Client: A phenylalanine stands out in the site on my target, a YfiR family protein from Xanthocytophaga. It sits on a helix among other hydrophobic residues, with lysines and arginines nearby.

The target: MKRHTYLYSVKTCQLAIIFIFLTHCHLFAQDIESKMRAIFIYNIAKNINWPESAPKGDFVIGIVGDNSIAGELDKMISNTTTHNGRTTIVKKIAASHAVGVIENYHILYFSTKETQAMQPIITNATKLPVLLIGEKADNSCKGSTLCFSKDTNNKLRLELHKLSLEQHRLKATNDLLRIATVIDN

My starting minibinder: MEEKREIYKEIVEEELEEDDGGVGDEFEDKEKKFLISYLFDYLSVKFNIPEEDKDLLYEVIEEEVNK

Computed backbone of the complex, before any changes:
């Protein structure tokens, strides 16, 4: 009688441990994807030139959508030197709020599966010196300046929309142009 | 010089292993330059790398990321 009770308890603990382990592996995989995108955004910020009409003061990166990229990017900035001697600020912002404050940002990263959430941002950002980064898997790259995609080997790639970048009066460095897949014309 | 190179190699290898959730393995081709650039900035600050050693650190990162 005691042996069955003890074995039942041991199996229950083993199942709980396996569940905890699987949960941590899932969170760790999400951290990898967010860390990769944060590394991409970190380097993009170093490889785009904003015009003099862009906001002065702090360099501001907005993360729109439900992801942990903002946290990863904030850690990277805290652990590295400042971007061109400017303090860099990372903000999480809801899509519904982003439309009213687009001009305050240098970069807006947008991860949403609803392209309609992106349309007001694209429309109001026309010719503003704001870098718009979308996700191809979320269908949020229409009208973006840059786009994250996955290749056939499931590796993260960067697409650069040359005409959109020029419309926003942003200039990419040669290093970025060599790394990105240039789209448009 | 050779002793410093080995120290920096161990630092970079350990960092790539800590990110072994596949971050290093997820970068391919030209995109590896993004990882190299970030690691250089990060490790330079984390270990207070003296200016005279930064070229060596960059070389080691480049070698370890590329294989």
């Amino acid at each position: 009688m005691k042996r069955h009770t003890y074995l039942y308890s041991v199996k229950t603990c083993q199942l709980a441990i396996i569940f905890i382990f699987l949960t941590h592996c899932h969170l760790f995989a999400q951290d990898i994807e967010s860390k990769m995108r944060a590394i991409f955004i970190y380097n993009i910020a170093k490889n785009i030139n904003w015009p003099e009409s862009a906001p002065k003061g702090d360099f501001v990166i907005g993360i729109v959508g439900d992801n942990s990229i903002a946290g990863e990017l904030d850690k990277m900035i805290s652990n590295t030197t400042t971007h061109n001697g400017r303090t860099t600020i990372v903000k999480k912002i809801a899509a519904s709020h982003a439309v009213g404050v687009i001009e305050n940002y240098h970069i807006l990263y947008f991860s949403t599966k609803e392209t309609q959430a992106m349309q007001p941002i694209i429309t109001n950002a026309t010719k503003l010196p704001v870098l718009l980064i979308g996700e191809k898997a979320d269908n949020s790259c229409k009208g973006s300046t840059l786009c994250f995609s996955k290749d056939t080997n499931n590796k993260l790639r960067l697409e650069l929309h040359k005409l959109s970048l020029e419309q926003h009066r942003l200039k990419a460095t040669n290093d970025l142009l060599r790394i990105a897949t240039v789209i448009d014309n | 010089m050779e002793e410093k190179r080995e120290i920096y190699k161990e630092i970079v290898e350990e960092e790539l292993e800590e990110d072994d959730g596949g971050v290093g393995d997820e970068f391919e081709d030209k995109e590896k330059k993004f990882l190299i650039s970030y690691l250089f900035d990060y490790l330079s600050v984390k270990f207070n790398i003296p200016e005279e050693d930064k070229d060596l650190l960059y070389e080691v990162i480049e070698e370890e990321v590329n294989k």

Consultant: That is the target's Phe40. Your binder meets the site with its second helix and the loop before it. Every structure and verdict here comes from computational prediction, not from an assay. We'll call the best design so far the template and compare each mutant with it.

Client: Mutations are always in the binder, and the partners I name are the target's. In the loop, Asp20 grazes Phe28, and Val23 brushes Ile32, Lys35 and Ile39. Would Asp20→Gly with Val23→Ile compromise the hold?

Consultant: Unlikely; the hold is predicted to tighten. Ile23 rests against Ile32 and Lys35, while Gly20 stays peripheral. The longer side chain may fill the gap better, though either mutation could be responsible. This becomes the template.

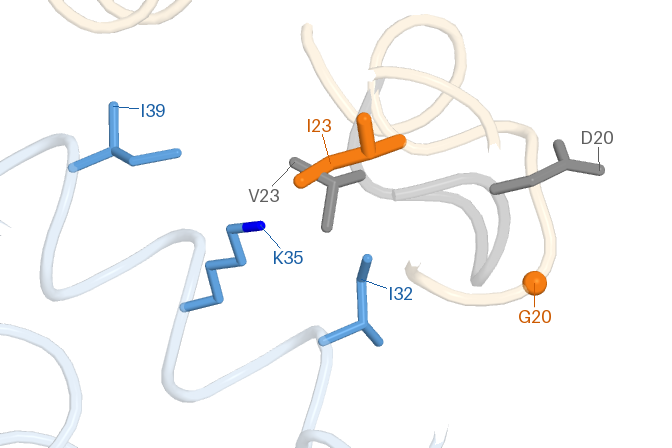
Val23→Ile and Asp20→Gly near target Ile32, Lys35 and Ile39, with old side chains gray, new ones orange and target residues blue. Each close-up shows one of several predicted models, with close polar atoms joined by dashes; only those that persist from model to model count as bonds in the text.

Client: Loop residue Glu26 lies on Met36, near the like-charged Glu33; Leu57, in the third helix, has no steady partner. Assume Glu26→Phe and Leu57→Phe. Does binding drop?

Consultant: Yes, it's predicted to drop. Phe26 covers Ile32 and Met36 and makes a backbone hydrogen bond with Leu156, and Phe57 stays off the interface. Binder Phe34 loses Leu158, but the contacts don't clearly explain the decline.

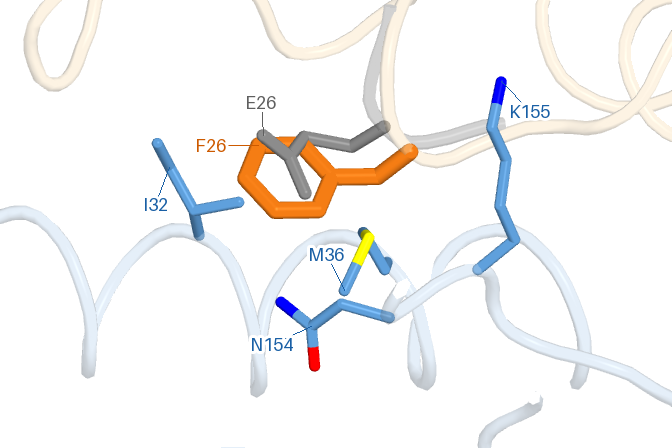
Glu26→Phe beside target Ile32, Met36, Asn154 and Lys155.

Client: In the second helix, Lys30 touches Ile179 and bonds to Arg178's backbone; Tyr38 lies against Ile39, Tyr42, Met76 and Thr80. Should I prioritize Lys30→Ile with Tyr38→Val?

Consultant: No, predicted binding falls sharply. Ile30 keeps Ile179 without the hydrogen bond, and Val38 misses Thr80. Valine probably underfills the ring's space, and both newcomers are β-branched, which helices tend to dislike.

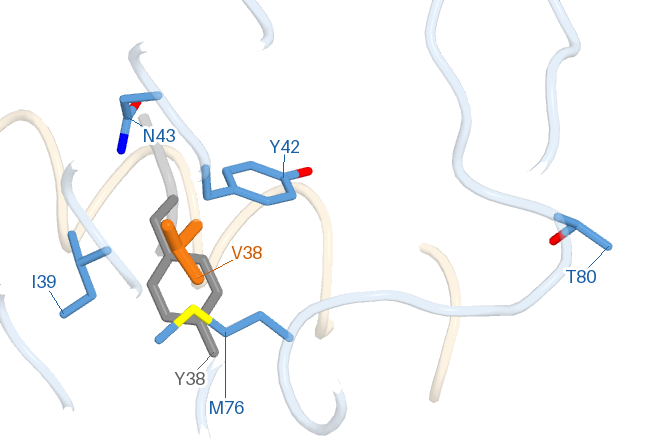
Tyr38→Val among target Ile39, Tyr42, Met76 and Thr80.

Client: On that helix, Phe34 nestles among Phe40, Asn43, Leu158, Leu176 and Ile179. Asp41 contacts Thr80, hydrogen-bonds to Tyr42 and forms a salt bridge with Lys46. Does Phe34→Leu with Asp41→His favour binding?

Consultant: It strongly disfavours it in the prediction, which finds no reliable docking arrangement. There are no new contacts to read, but shrinking a pocket residue while removing a charge partner could plausibly unseat the helix.

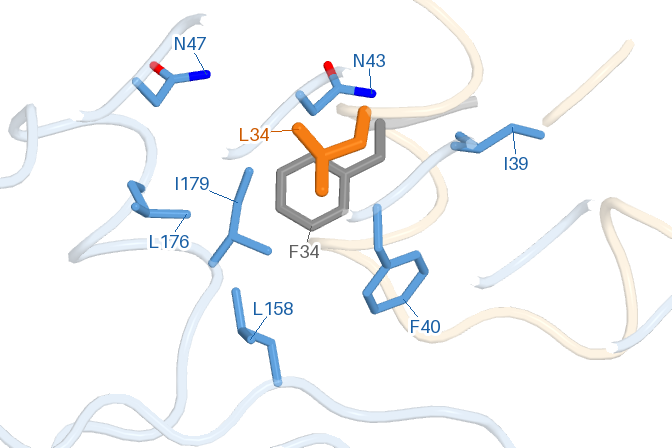
Phe34→Leu, overlaid on the earlier pose, near target Phe40, Leu158, Leu176 and Ile179.

Client: Asp19, in the first helix, pairs with Lys35. Loop residue Glu28 touches Lys155 and Arg157, near the acidic Asp151. Before I order Asp19→Met with Glu28→Gly, does it hurt?

Consultant: No, it's predicted to help. Met19 only skims Ile32, Lys35 and Ile39, but binder Gly28 and Glu26 now both make backbone hydrogen bonds with Leu156. Glycine may let the loop settle against that strand while removing repulsion from Asp151. Both mutations join the template.

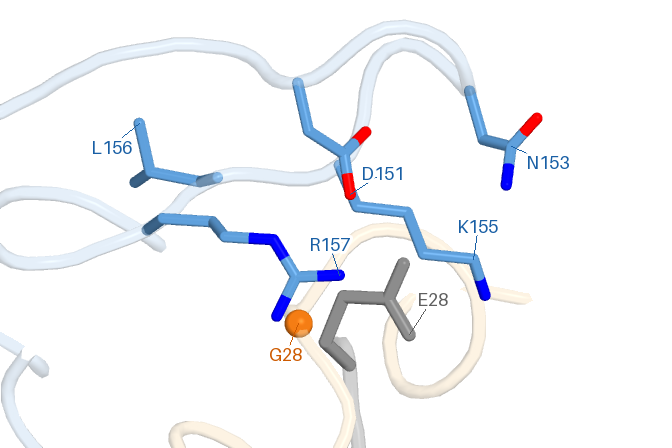
Glu28→Gly beside target Asp151, Lys155, Leu156 and Arg157.

Client: Lys30 now touches just Ile179. Its neighbour Glu31 contacts Phe40 and Ile179, pairs with Arg157 and bonds to Leu158's backbone. Would Lys30→Gln with Glu31→Trp compromise the hold?

Consultant: Yes, severely, by the prediction. Gln30 bonds to Ile179's backbone and Trp31 lies against Phe40, Leu158 and Ile179, but the glutamate's polar links vanish, as do the loop's bonds to Leu156. Hydrophobic bulk seems a poor substitute.

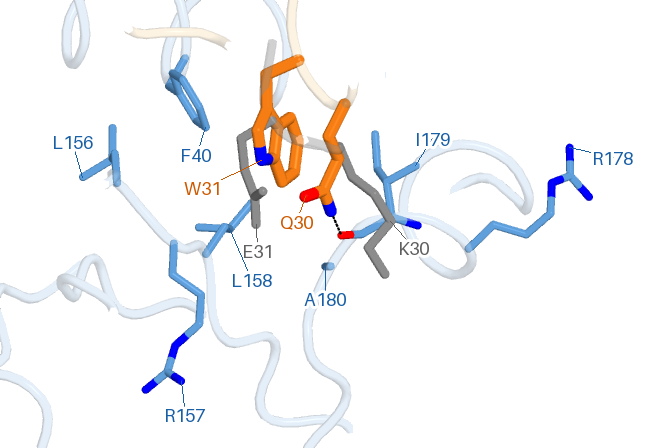
Glu31→Trp and Lys30→Gln near target Phe40, Arg157, Leu158 and Ile179.

Client: Further along, Lys33 leans on Ile179, and Ser37 hydrogen-bonds to Asn43 and Lys46. Assume Lys33→Ile and Ser37→Asn. Does binding drop?

Consultant: No, it's predicted to stay about level. Ile33 keeps Ile179, while Asn37 merely brushes Asn43. The serine's bonds look dispensable, unless the isoleucine compensates. The template stands.

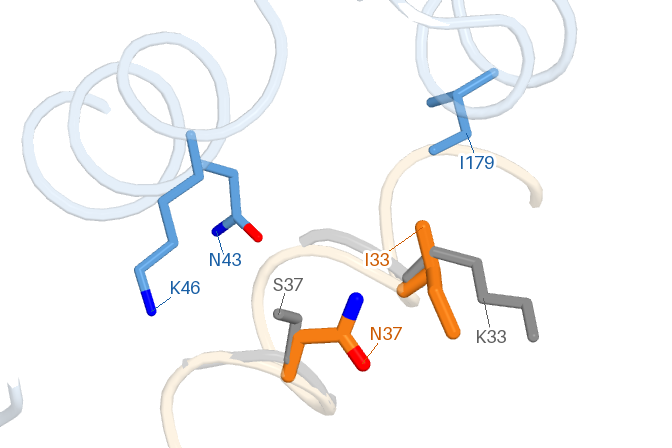
Ser37→Asn and Lys33→Ile near target Asn43, Lys46 and Ile179.

Client: Phe34 fills its pocket beside Phe40, and the binder's own Tyr42 touches Asn79. Should I prioritize Phe34→Trp with Tyr42→Met?

Consultant: No, predicted binding falls. Trp34 keeps the pocket contacts and adds Ile44 and Asn47, while Met42 only grazes Asn79 and Thr80. The binder's bonds to the Leu156 and Leu158 backbones disappear, so the bigger ring may push it off the strand.

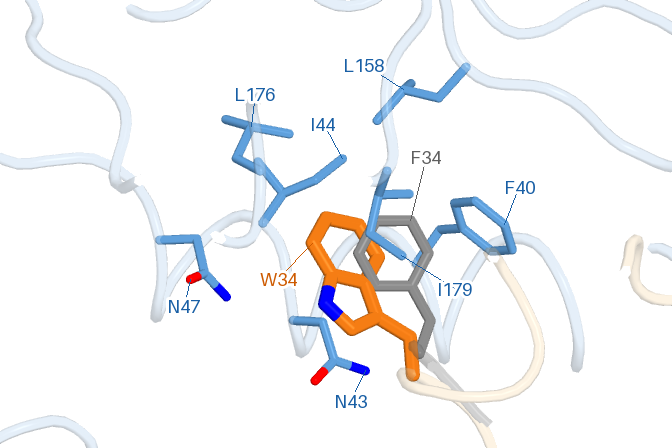
Phe34→Trp among target Phe40, Ile44, Asn47, Leu158 and Ile179.

Client: Met19 skims the helix around Lys35, and Asp41 engages Tyr42, Lys46 and Thr80. Does Met19→Glu with Asp41→Ser favour binding?

Consultant: It's predicted to disfavour it strongly. Glu19 restores a salt bridge to Lys35; Ser41 keeps Thr80 and the Tyr42 hydrogen bond but loses Lys46. Since earlier templates carried an acid at 19, I suspect the lost Lys46 pairing.

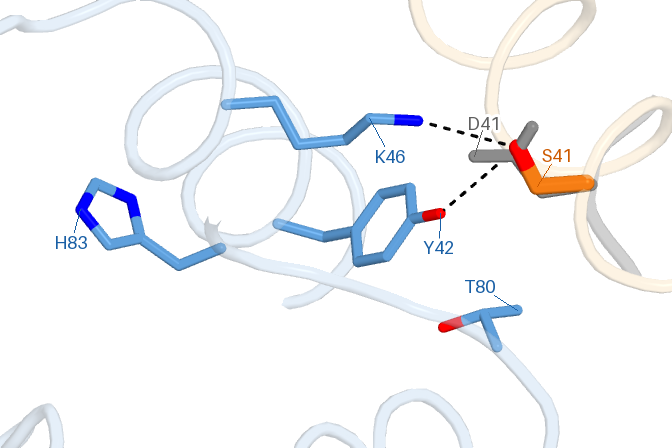
Asp41→Ser near target Tyr42, Lys46 and Thr80.

Client: Lys30 rests on Ile179, and Glu31 reaches Arg157 and Leu158. Before I order Lys30→Leu with Glu31→Asp, does it hurt?

Consultant: Yes, predicted binding suffers badly. Leu30 hardly meets Arg178 or Ile179, and Asp31 retains only Phe40. Aspartate has the same charge but is apparently too short to make the glutamate's links.

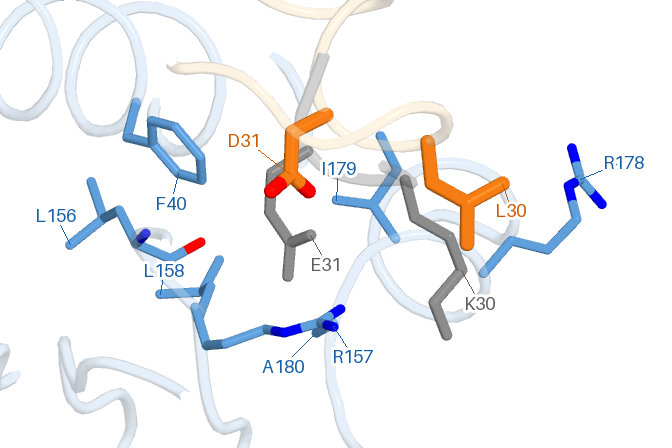
Glu31→Asp and Lys30→Leu near target Phe40, Arg157, Leu158 and Ile179.

Client: Loop residue Phe27 covers Met36, Ile39 and Phe40, and Phe34 flanks that same Phe40. Would Phe27→Glu with Phe34→Val compromise the hold?

Consultant: Yes, the predicted loss is large, and the binder can't be placed with confidence. Removing both rings and offering a charge to a greasy patch probably dismantles the interface's core.

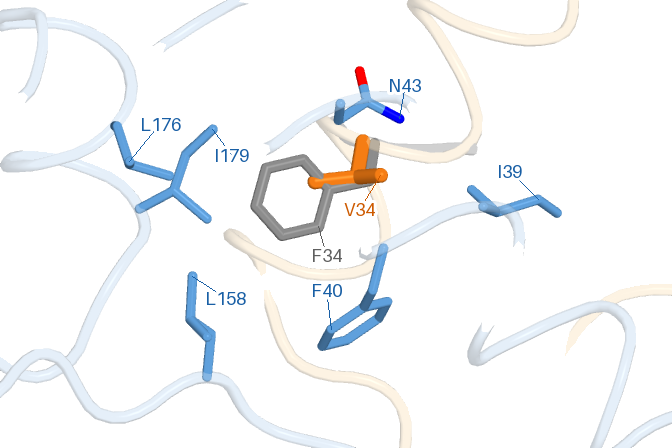
Phe34→Val, overlaid on the earlier pose, near target Phe40, Leu158, Leu176 and Ile179.

Client: Assume Phe34→Val in that pocket again, this time with Glu31→Gln at Arg157's partner. Does binding drop?

Consultant: Yes, it's predicted to drop, though less steeply. Val34 touches Ile39, Phe40, Asn43 and Ile179 but misses Leu158 and Leu176. Gln31 trades the salt bridge for a bond to Ile179's backbone. A pose survives with valine, which suggests Phe27→Glu contributed to the previous collapse.

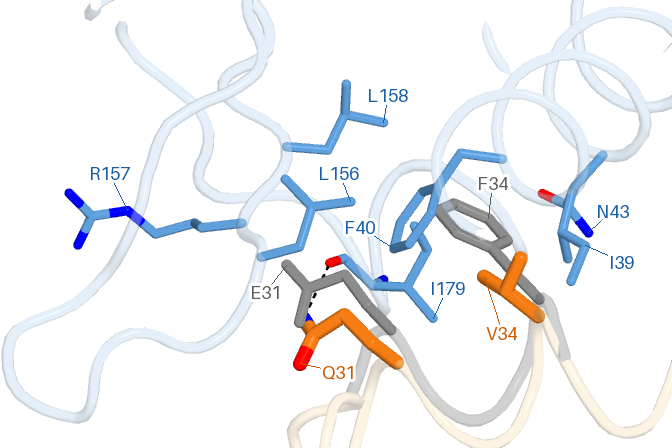
Phe34→Val and Glu31→Gln near target Phe40, Arg157, Leu158 and Ile179.

Client: Gly28 bonds to Leu156's backbone, and Lys30 touches Ile179. Should I prioritize Gly28→Lys with Lys30→Leu?

Consultant: No, predicted binding falls. Lys28 sits against the like-charged Arg157, the loop lets go of Leu156, and Leu30 again makes only faint contact. Repulsion is a plausible cause, though the leucine may share the blame.

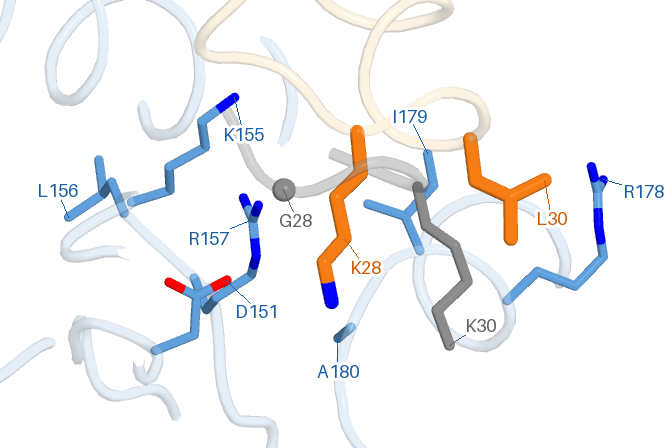
Gly28→Lys and Lys30→Leu near target Leu156, Arg157, Arg178 and Ile179.

Client: Phe34 reaches Leu158 and Leu176, and Asp41 pairs with Lys46. Does Phe34→Tyr with Asp41→Tyr favour binding?

Consultant: The prediction strongly disfavours it. Tyr34 loses both leucines, perhaps because its hydroxyl suits that nonpolar recess poorly. Tyr41 gains a hydrogen bond to Thr81 but gives up Lys46. Either could be costly.

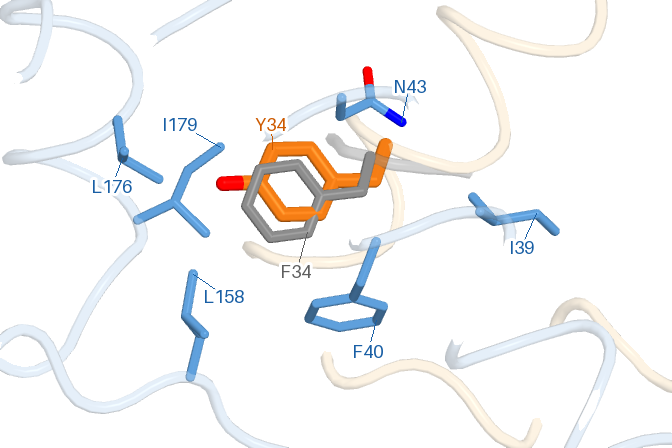
Phe34→Tyr among target Phe40, Asn43, Leu158 and Leu176.

Client: Phe27 lies on Met36, Ile39 and Phe40, and Tyr38 on Ile39, Tyr42 and Met76. Before I order Phe27→Met with Tyr38→Gln, does it hurt?

Consultant: Yes, predicted binding suffers greatly, and the binder shifts position. Met27 loses Ile39, Gln38 moves to Asn43 and Asn47, and binder Glu31 loses its Arg157 salt bridge. The rings probably help keep the binder in register.

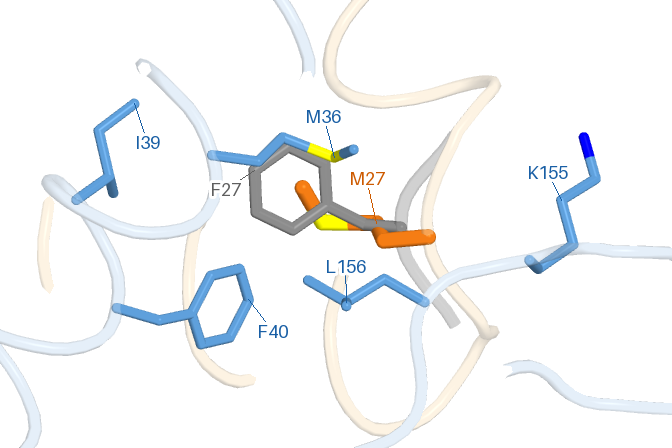
Phe27→Met near target Met36, Ile39 and Phe40.

Client: Glu26 touches Met36 and bonds to Leu156, near Glu33; Lys33 leans on Ile179. Would Glu26→Phe with Lys33→Ile compromise the hold?

Consultant: Unlikely; the predicted hold stays about the same. Phe26 keeps Met36 and the backbone bond, and Ile33 keeps Ile179. The earlier decline with Phe26 may therefore reflect Leu57→Phe or the older template. Neither mutation is carried forward.

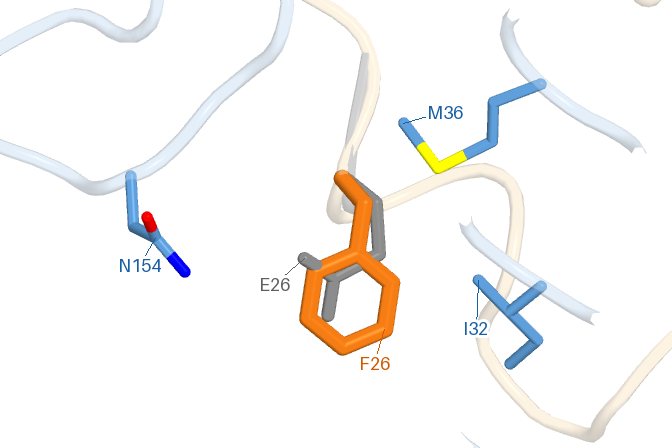
Glu26→Phe beside target Ile32, Met36 and Asn154.

Client: Take Phe27, on the Met36 patch, and Lys33, on Ile179. Assume Phe27→Trp and Lys33→Glu. Does binding drop?

Consultant: Yes, it's predicted to drop steeply. Trp27 keeps the same partners, and Glu33 even adds a salt bridge to Arg178. The contacts explain little, although binder Phe34 loses Leu158 and Glu31 loses Ile179, hinting at a disturbed fit.

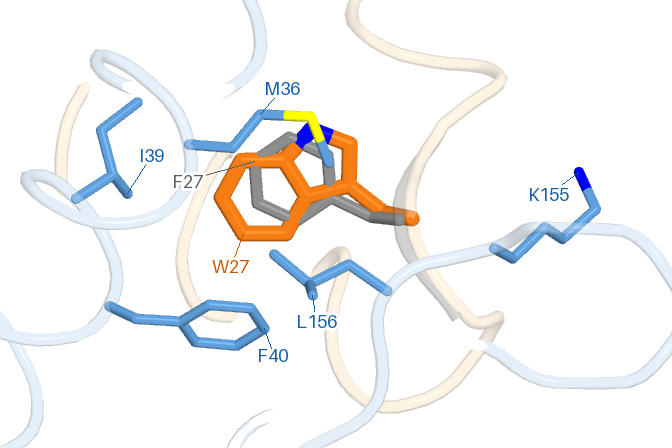
Phe27→Trp near target Met36, Ile39 and Phe40.

Client: Gly28 bonds to Leu156, and Val45, late in the second helix, touches Thr80. Should I prioritize Gly28→Ala with Val45→Asp?

Consultant: There's no particular reason; predicted binding is essentially unchanged. Ala28 keeps the backbone bond and touches Lys155 and Arg157, while Asp45 hydrogen-bonds to Thr81. Those gains may offset binder Glu31's lost salt bridge. The template stands.

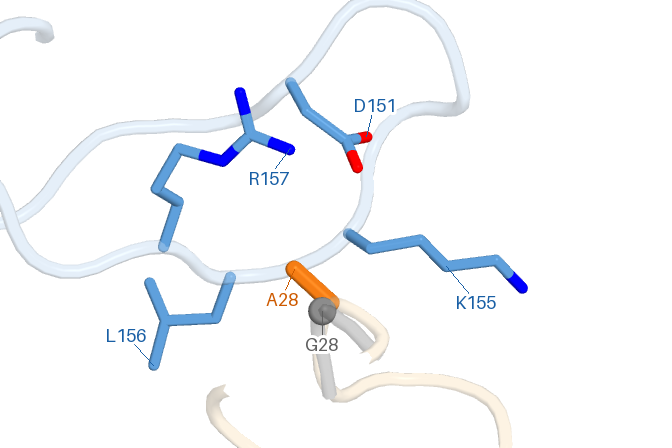
Gly28→Ala beside target Lys155, Leu156 and Arg157.

Client: Which design comes out best overall?

Consultant: The one carrying Asp19→Met, Asp20→Gly, Val23→Ile and Glu28→Gly. It has a confidently modelled interface and is predicted to bind far better than your starting design.

Its sequence: MEEKREIYKEIVEEELEEMGGGIGDEFGDKEKKFLISYLFDYLSVKFNIPEEDKDLLYEVIEEEVNK

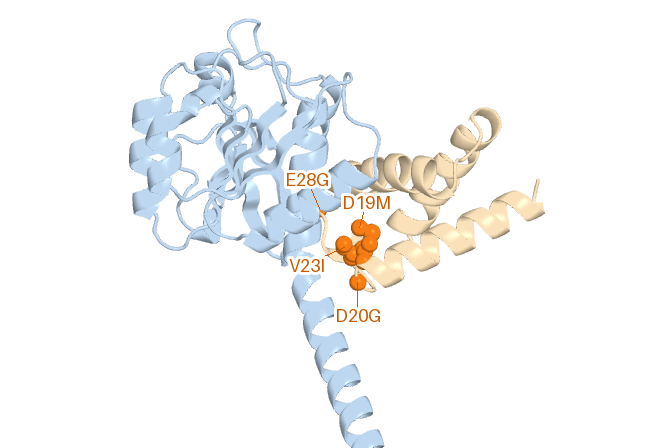
The final complex, with the target pale blue, the binder pale orange and side chains that differ from the start as orange spheres.

Client: So what does this target want?

Consultant: Mutations came in pairs, so single-position lessons are inferences. The predictions favour a hydrophobic core around target Phe40: binder Phe27 over Met36 and Ile39, Phe34 reaching Leu158, Leu176 and Ile179, and Tyr38 against target Tyr42 and Met76. Around it, they favour binder Glu31, long enough to reach Arg157 and the Leu158 backbone, and Asp41 paired with Lys46.

In the binder's loop, they favour isoleucine at 23, against target Ile32 and Met36, and glycine or alanine at 28, where the backbone bonds to target Leu156. Binder positions 26, 33, 37 and 45 tolerate some substitutions. Every mutant that replaced Lys30 fared worse, so keeping it is prudent.

The predictions argue against resizing the three core rings or making them more polar, shortening or neutralizing the acids at 31 and 41, and placing a positive charge beside target Arg157.